Researcher: The target is an MPN domain-containing protein from Monodopsidaceae: MVELQALPTLKILLHTAKYPHAEVCGLLLGPVNDVPIIDDAVPLFHHITVGPLMETAFLMVEQYANSEGKRLAGFYHAAAQANGPETHPFMVTLVGKELASHRPDAILLRVKNEALSSRAAVPFEVLPLPGVEGAPKVEPVTVSPRGIQAFDQVSGNGKFAACRSLVDMDEHFDDARRDFRNRHIGDYL

The starting nanobody, numbered sequentially, is: QVKLEESGGGLVQAGGSLRLSCAASGSTFSSLVMGWFRQAPGKEREFVADIPRKGDKTYYADSVKGRFTIYRDNYKNTVYLQMNSLKPEDTAVYYCNAYDKKTGKDYWGQGTQVTVSS

Here is the predicted structure of the unmutated complex.
């Protein structure tokens, strides 16, 4: 059972809301213990990124995780909201393969765009990590209701400040003063 | 680590009132974000109300706004939900929630049943 805590839930949803016309991805962090807990997320890309920038992003997030006593636990992906589910997500292939080469036990978390507007279902699902052999293991995910509620409160009509304030690694590479750690997002919880 | 115990549920006629209580133990209450969720049979658990540790901004689901009031007593380590003008649609198990920002963990009570008869 994967537990997605309130903070990563909110960061992931804000990332998708900030770039609704682009696919987005980021990394998931958890405690170093073996319990499948996700307690933070680091938004990475809203552009297709390859090679050295991806490697640099992984190194920076790994350093952040280590400084917090955490580990890389997986990554998340959301397709562009205008695209149907038929879009083949190249970010998943590239980022997932890179993560799997370092952490074959890592989790791939897909944001379910169809569930975002309805609030009727859990807006996340676990998918097979690309390049890992064996039958895919579909695991249930428990999502913090408080994370969902916080997103609803800060993303209502005319309330875009939290969404605009979220920083991903693409933005950090454009301006290093923009902090990809997003420590301020916890204030909305 | 945090233990939550709900009380105050029961059977009430439509238009009536109930007050739910949730006593917290096992951690510093004033550092917790407290809230109420509910679950009707066959439905997913839904948000009702929350109150942050500072008490400076309460939030309510649209379906209860104006009828329900959440408040907390940091001396008694207790959060309350005053429910007025109850409707049959309010029938559910009501769960107290505590969120600890330091650990990122949610804590839940075992729930208290509220039944509103027509």
């Amino acid at each position: 059972m994967v537990e997605l805590q309130a903070l990563p839930t909110l960061k992931i949803l804000l990332h998708t809301a900030k770039y609704p016309h682009a696919e987005v991805c980021g990394l998931l962090l958890g405690p170093v213990n073996d319990v499948p807990i996700i307690d933070d997320a680091v938004p990475l890309f809203h552009h297709i990124t390859v090679g050295p920038l991806m490697e640099t992003a992984f190194l920076m997030v790994e350093q952040y995780a280590n400084s917090e006593g955490k580990r890389l636990a997986g990554f998340y992906h959301a397709a562009a909201q205008a695209n149907g589910p038929e879009t083949h997500p190249f970010m998943v292939t590239l980022v997932g393969k890179e993560l799997a080469s370092h952490r074959p036990d890592a989790i791939l978390l897909r944001v379910k765009n169809e569930a975002l507007s309805s609030r009727a279902a859990v807006p996340f699902e676990v998918l097979p990590l690309p390049g890992v052999e064996g039958a895919p293991k579909v695991e249930p995910v428990t999502v913090s209701p408080r994370g969902i509620q916080a997103f609803d409160q800060v993303s209502g009509n005319g309330k875009f400040a939290a969404c605009r304030s979220l920083v991903d690694m693409d933005e950090h590479f454009d301006d290093a003063r923009r902090d990809f750690r997003n420590r301020h997002i916890g204030d909305y919880l | 680590q945090v233990k939550l115990e709900e009380s105050g549920g029961g059977l009430v006629q439509a238009g009536g009132s109930l007050r739910l209580s949730c006593a917290a133990s096992g951690s510093t209450f004033s550092s917790l974000v407290m809230g109420w969720f509910r679950q009707a049979p066959g439905k997913e658990r839904e948000f009702v109300a929350d109150i942050p540790r500072k008490g400076d901004k309460t939030y309510y689901a649209d379906s209860v706004k104006g009828r329900f009031t959440i408040y907390r007593d940091n001396y008694k380590n207790t959060v309350y939900l005053q429910m007025n003008s109850l409707k049959p649609e309010d029938t559910a198990v009501y769960y107290c929630n505590a969120y600890d920002k330091k650990t990122g963990k949610d804590y839940w009570g075992q729930g208290t049943q509220v039944t509103v008869s027509s």

Modeller: All structures and binding effects here come from computational prediction, not laboratory measurement.

Researcher: Would G35V+Y99L in the nanobody help or hurt the interaction?

Modeller: Hurt, severely, in the prediction. In the starting design, our first reference, Y99 in CDR3 packs against target A6, R146 and L189, while G35 in CDR1 grazes R146. The variant has no reliable docked position. Losing the ring or crowding position 35 could each be responsible.

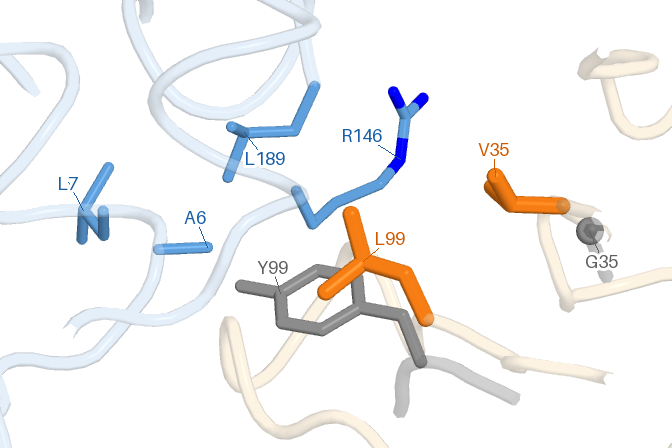
G35V+Y99L near target A6, R146 and L189, with old side chains gray, new ones orange and target residues blue. Here and below, any dashes link polar atoms that lie close in one sampled model; the description keeps to bonds found in a majority of the models.

Researcher: Does Y99R+K101H damage binding?

Modeller: It does; predicted binding suffers greatly, with no dependable pose. K101, also in CDR3, originally rests on target L189 and hydrogen-bonds to its backbone. That is at risk, and arginine at 99 would bring positive charge beside target R146.

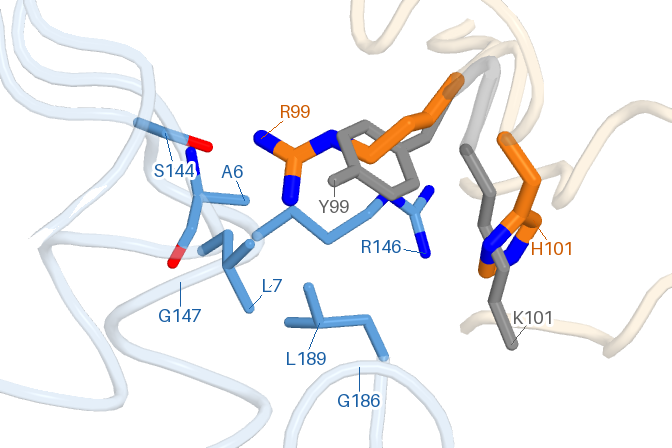
Y99R+K101H laid onto the earlier pose, near target R146 and L189.

Researcher: Which way does V33S+Y59T move binding?

Modeller: Upward: predicted binding improves. In CDR1, valine's packing on target R146 gives way to a serine hydrogen bond with the target's L189 backbone. In CDR2, Y59 lay against target Q153, which threonine only brushes. Binder N97 gains packing on R146, while K101 loses its backbone bond and D106 its salt bridge to R146. The serine bond may explain the gain, but neither mutation is isolated. This becomes the reference.

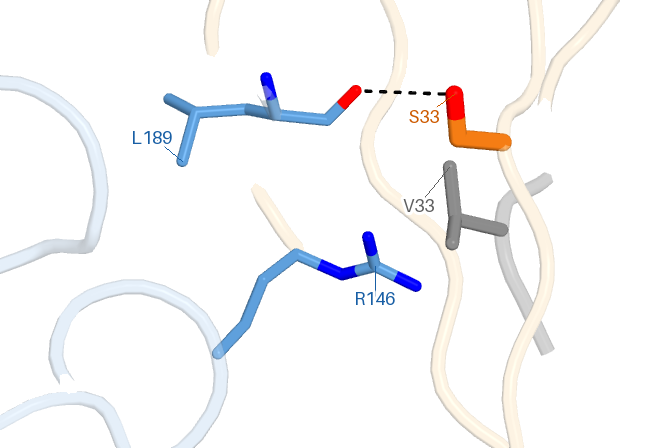
V33S beside target R146 and L189.

Researcher: Would K101Y help or hurt?

Modeller: It is predicted to hurt badly. The lysine hardly reaches target D187, whereas tyrosine hydrogen-bonds to it and packs against both it and G186. These added contacts don't explain the decline.

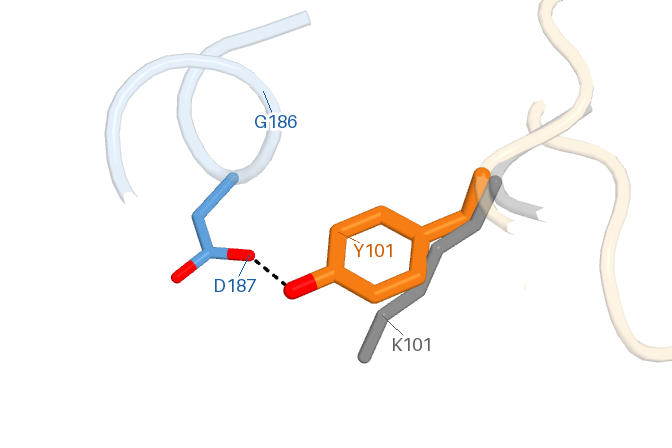
K101Y beside target G186 and D187.

Researcher: Assess whether Y99N+D106R damages binding.

Modeller: It does, heavily, in the model, and no convincing complex forms. The mutations remove the ring lying on target R146 and L189, and the CDR3 aspartate that hydrogen-bonds to target S144. R146 may also repel the incoming arginine.

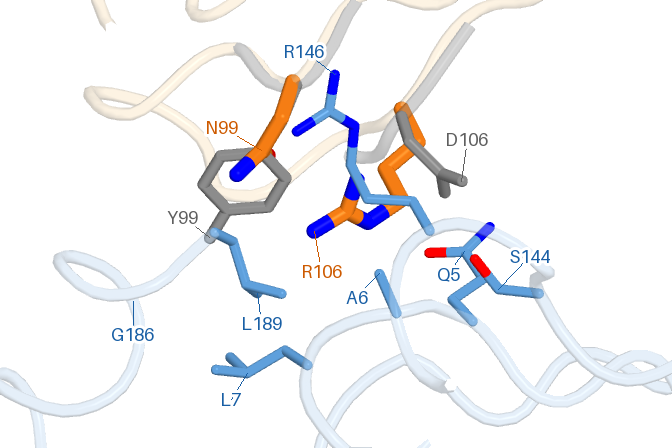
Y99N+D106R laid onto the earlier pose, near target S144, R146 and L189.

Researcher: For Y99E, what is the direction of any change?

Modeller: Steeply downward: this mutation alone leaves the predicted docking unresolved. Glutamate might seem a natural partner for target R146, but charge apparently cannot replace a broad ring against that arginine and the nonpolar L189.

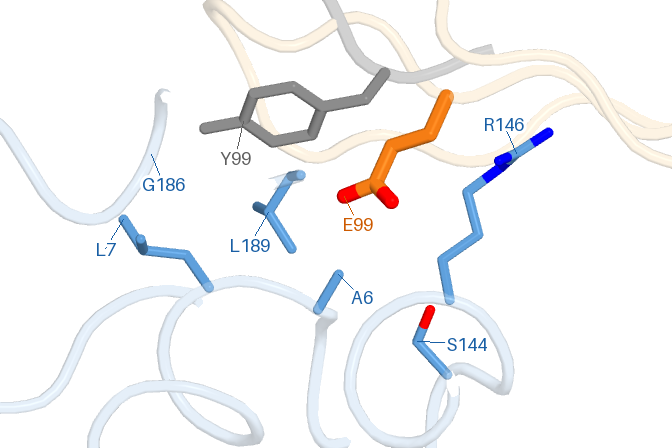
Y99E near target R146 and L189.

Researcher: Does G35I+Y99V help or hurt?

Modeller: It hurts greatly in the prediction, with no trustworthy pose. Valine is hydrophobic but probably too short to span target R146 and L189 as tyrosine does. Isoleucine also adds bulk where glycine skims R146, so the causes are entangled.

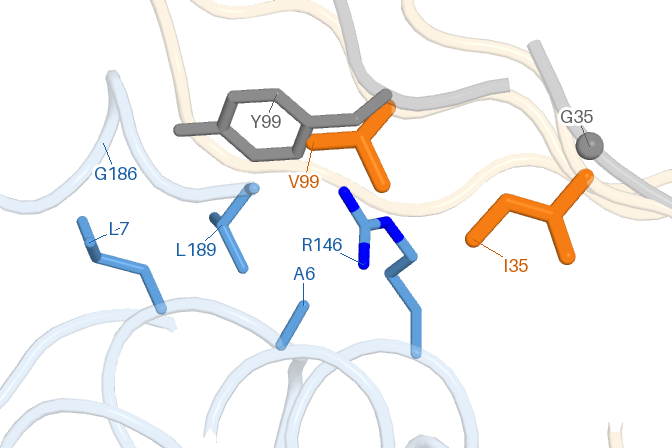
G35I+Y99V near target R146 and L189.

Researcher: Is G35N+K105I damaging?

Modeller: It is; predicted binding suffers. N35 hydrogen-bonds to target Q149, while CDR3 position 105 grazes target Q5 with either residue. The binder shifts and picks up packing elsewhere, but loses S33's bond to target L189 and the contacts of F37 and N97 with target R146. The new bond may come at the cost of a better seating.

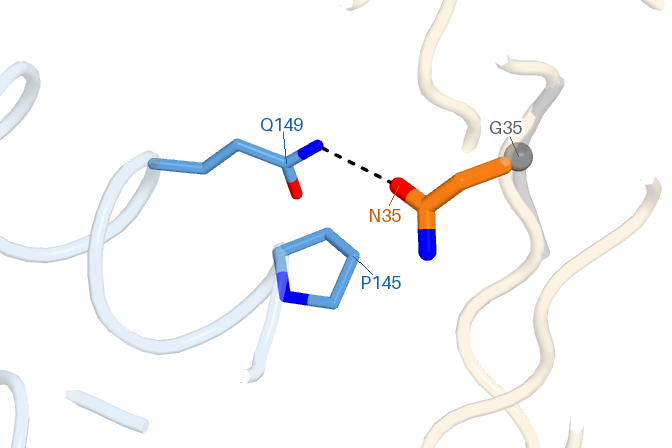
G35N near target P145 and Q149, with the old binder laid onto the new pose.

Researcher: Which direction does Y99H take binding?

Modeller: Sharply downward in the model. Histidine still lies against target R146 and L189, though binder N97 stops packing on R146. That hardly accounts for so large a drop; perhaps the smaller, more polar ring covers this patch poorly.

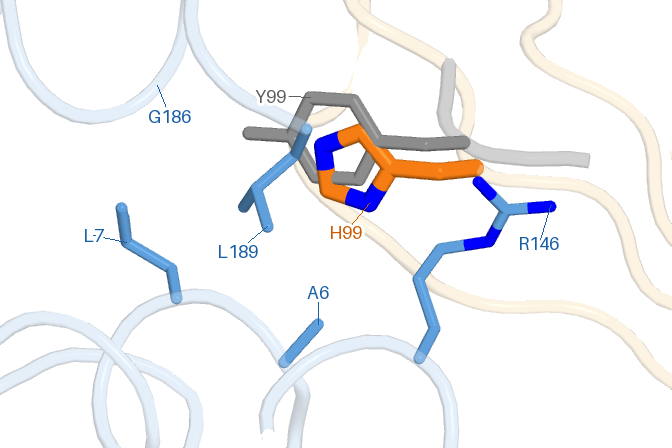
Y99H against target R146 and L189.

Researcher: Would R53P+Y99F help or hurt?

Modeller: Neither, really; predicted binding stays about level. Phenylalanine keeps the packing on target R146 and L189 and adds G186, while binder D106 gains contact with target A6. Proline removes CDR2's salt bridge from R53 to target D187. That bridge and tyrosine's hydroxyl both look dispensable, unless gains and losses cancel. The reference stands.

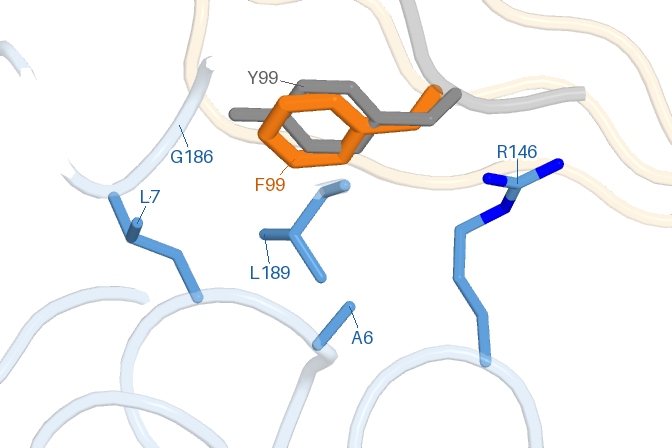
Y99F against target R146, G186 and L189.

Researcher: Assess whether S33I+N97D damages binding.

Modeller: It does; modelled binding weakens. In CDR3, N97's hydrogen bond and packing with target R146 become a salt bridge, and binder D106 bridges to R146 too. Isoleucine, however, lacks the hydroxyl for serine's bond to target L189. Extra charge pairing does not ensure a net gain.

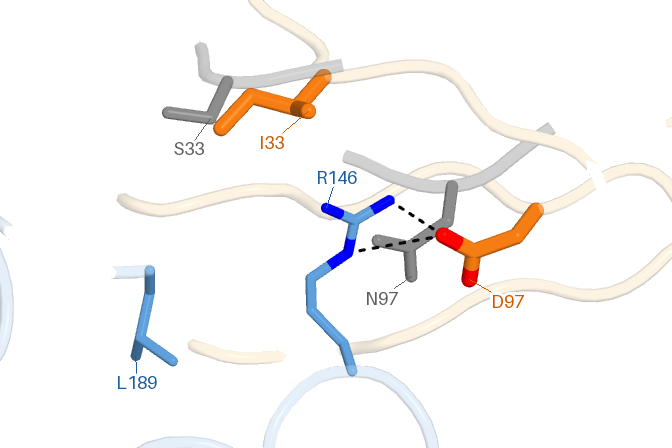
S33I+N97D near target R146 and L189.

Researcher: Which way does binding go with D50A+R53Q?

Modeller: Downward, by the prediction. CDR2 gives up its salt bridges from D50 to target R146 and from R53 to target D187, and the replacements make little contact. Since R53P+Y99F tolerates losing the latter, D50 is the likelier cause.

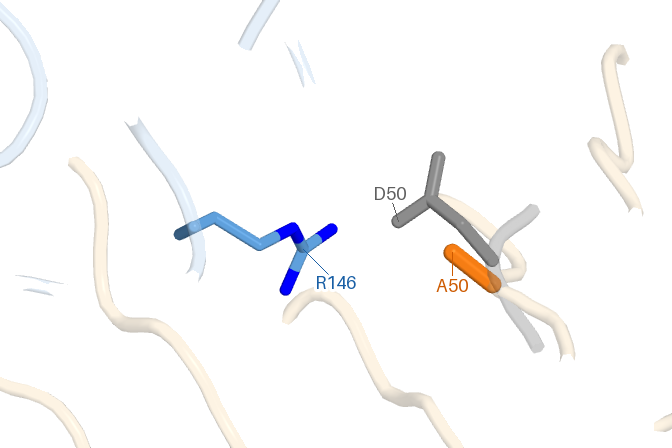
D50A beside target R146.

Researcher: Would G35E+R53H help or hurt?

Modeller: The prediction says hurt. E35 forms a salt bridge with target R146, while H53 lets go of target D187. The binder moves, losing the same S33, F37 and N97 contacts as with G35N+K105I. This suggests that a side chain at 35 displaces the binder even when its chemistry matches.

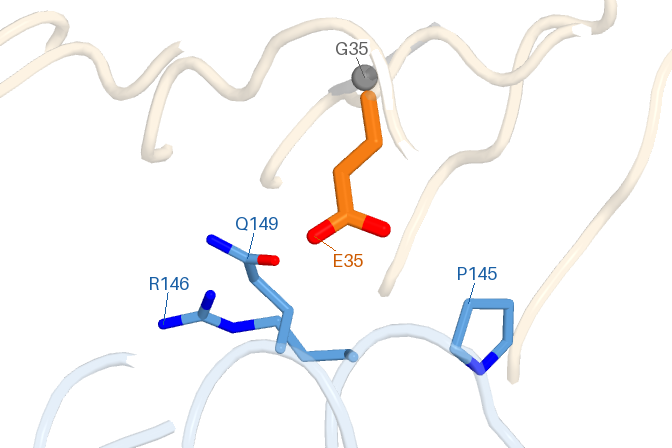
G35E near target P145, R146 and Q149, with the old binder laid onto the new pose.

Researcher: Does T59I+N97Q damage binding?

Modeller: It does; computed binding declines. Isoleucine packs on target Q153, which threonine merely brushes, but glutamine fails to keep asparagine's hold on target R146. The pose slides, separating S33 from target L189 and F37 from R146. Glutamine's extra length may spoil the hydrogen-bond geometry.

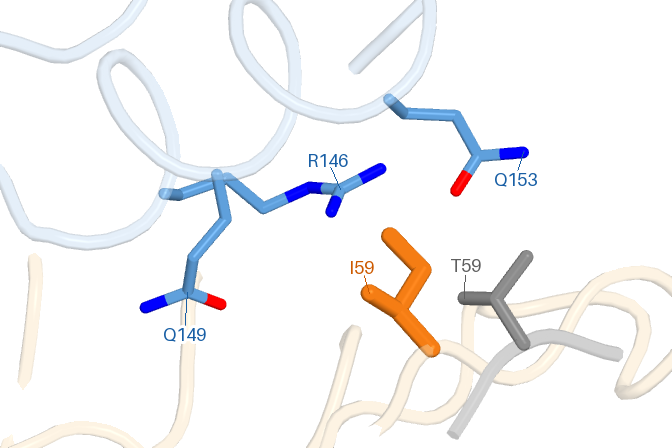
T59I near target Q149 and Q153.

Researcher: For N97D+Y99D, indicate the direction of change.

Modeller: Far downward, with no credible predicted pose. Both original residues pack on target R146. Since D97 still docks in S33I+N97D, losing the ring is the stronger suspect, though clustered acids may also repel each other.

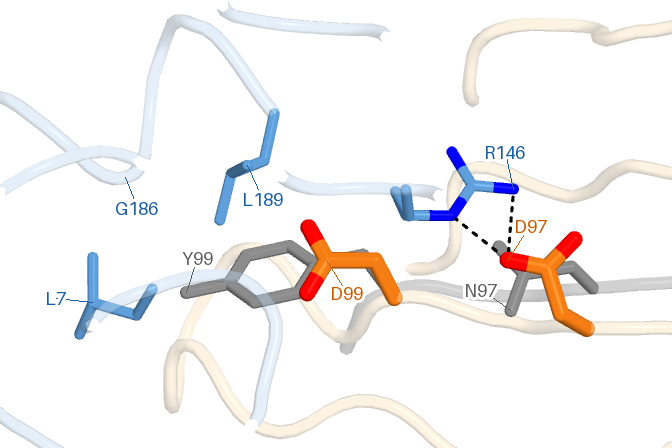
N97D+Y99D near target R146 and L189.

Researcher: Does Y99T+D106K help or hurt?

Modeller: It is expected to hurt greatly, and the docking is again uncertain. Threonine offers little of tyrosine's surface to target R146 and L189, and lysine replaces the hydrogen-bond acceptor facing target S144. Either could contribute.

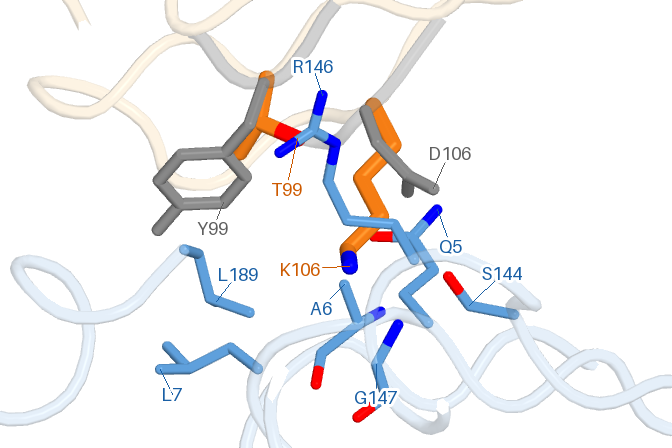
Y99T+D106K laid onto the earlier pose, near target S144, R146 and L189.

Researcher: Assess whether K105H damages binding.

Modeller: It doesn't; predicted binding improves. Lysine only skims target Q5, whereas histidine packs against D39, on a target strand, and hydrogen-bonds to it. A compact ring with a hydrogen-bond donor seems to suit that carboxylate better than a long, flexible chain. This becomes the reference.

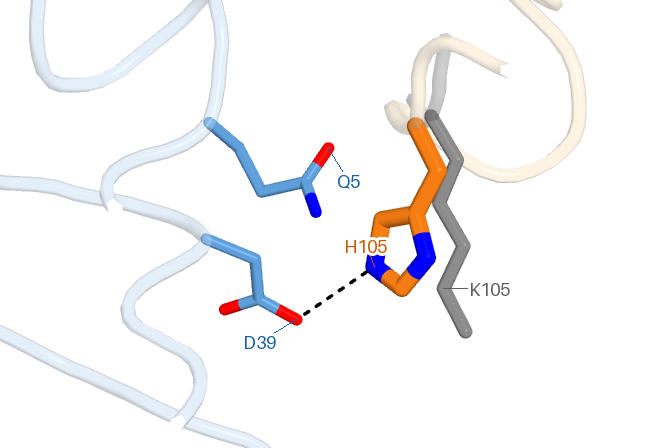
K105H near target Q5 and D39.

Researcher: Which way does K101Y+D106E move binding?

Modeller: Upward: modelled binding improves, and both mutations are kept. Position 101 trades the salt bridge it makes with target D187 in this reference for packing on G186 and D187. E106 retains aspartate's hydrogen bonds to target Q5 and S144, and adds packing on Q5 and A6 and a bond to A6's backbone. Binder E44 loses contact with target A121. K101Y alone fares badly on the previous reference, so glutamate's longer reach may drive the gain, but H105 is also present now and D106E is never isolated.

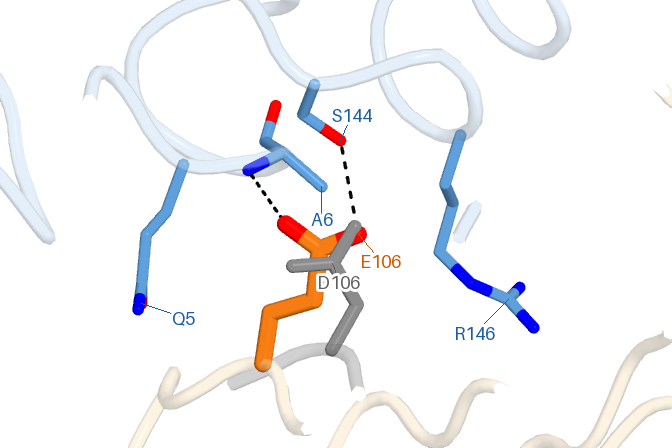
D106E near target Q5, A6, S144 and R146.

Researcher: Which design is best overall?

Modeller: The one carrying V33S+Y59T+K101Y+K105H+D106E, which has a confidently modelled interface and is predicted to bind far better than the start: QVKLEESGGGLVQAGGSLRLSCAASGSTFSSLSMGWFRQAPGKEREFVADIPRKGDKTTYADSVKGRFTIYRDNYKNTVYLQMNSLKPEDTAVYYCNAYDYKTGHEYWGQGTQVTVSS

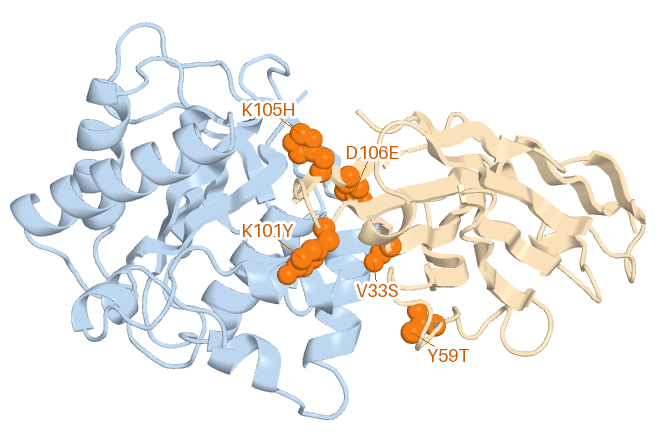
The final complex, with the target pale blue, the binder pale orange and side chains that differ from the start as orange spheres.

Researcher: What does this target want from a binder?

Modeller: The predictions favor surrounding R146, on a target helix, with an aspartate at binder position 50, an asparagine at 97 and a large aromatic ring at 99 that also covers target L189. Tyrosine serves there, and apparently phenylalanine. Framework residues F37, R45 and W108 pack on target P145, and F47 on target Q149.

Around that core, the favored designs have serine at 33 for the target's L189 backbone, histidine at 105 for target D39, and glutamate at 106 for target Q5, A6 and S144. Tyrosine at 101 is supported only alongside those last two mutations.

The predictions argue against histidine or non-aromatic residues at 99 and, less firmly because they come only in pairs, against replacing G35, lengthening N97, removing D50's charge or making 106 positive. A new hydrogen bond or salt bridge appears to be a poor trade when it unseats the binder from R146 and L189.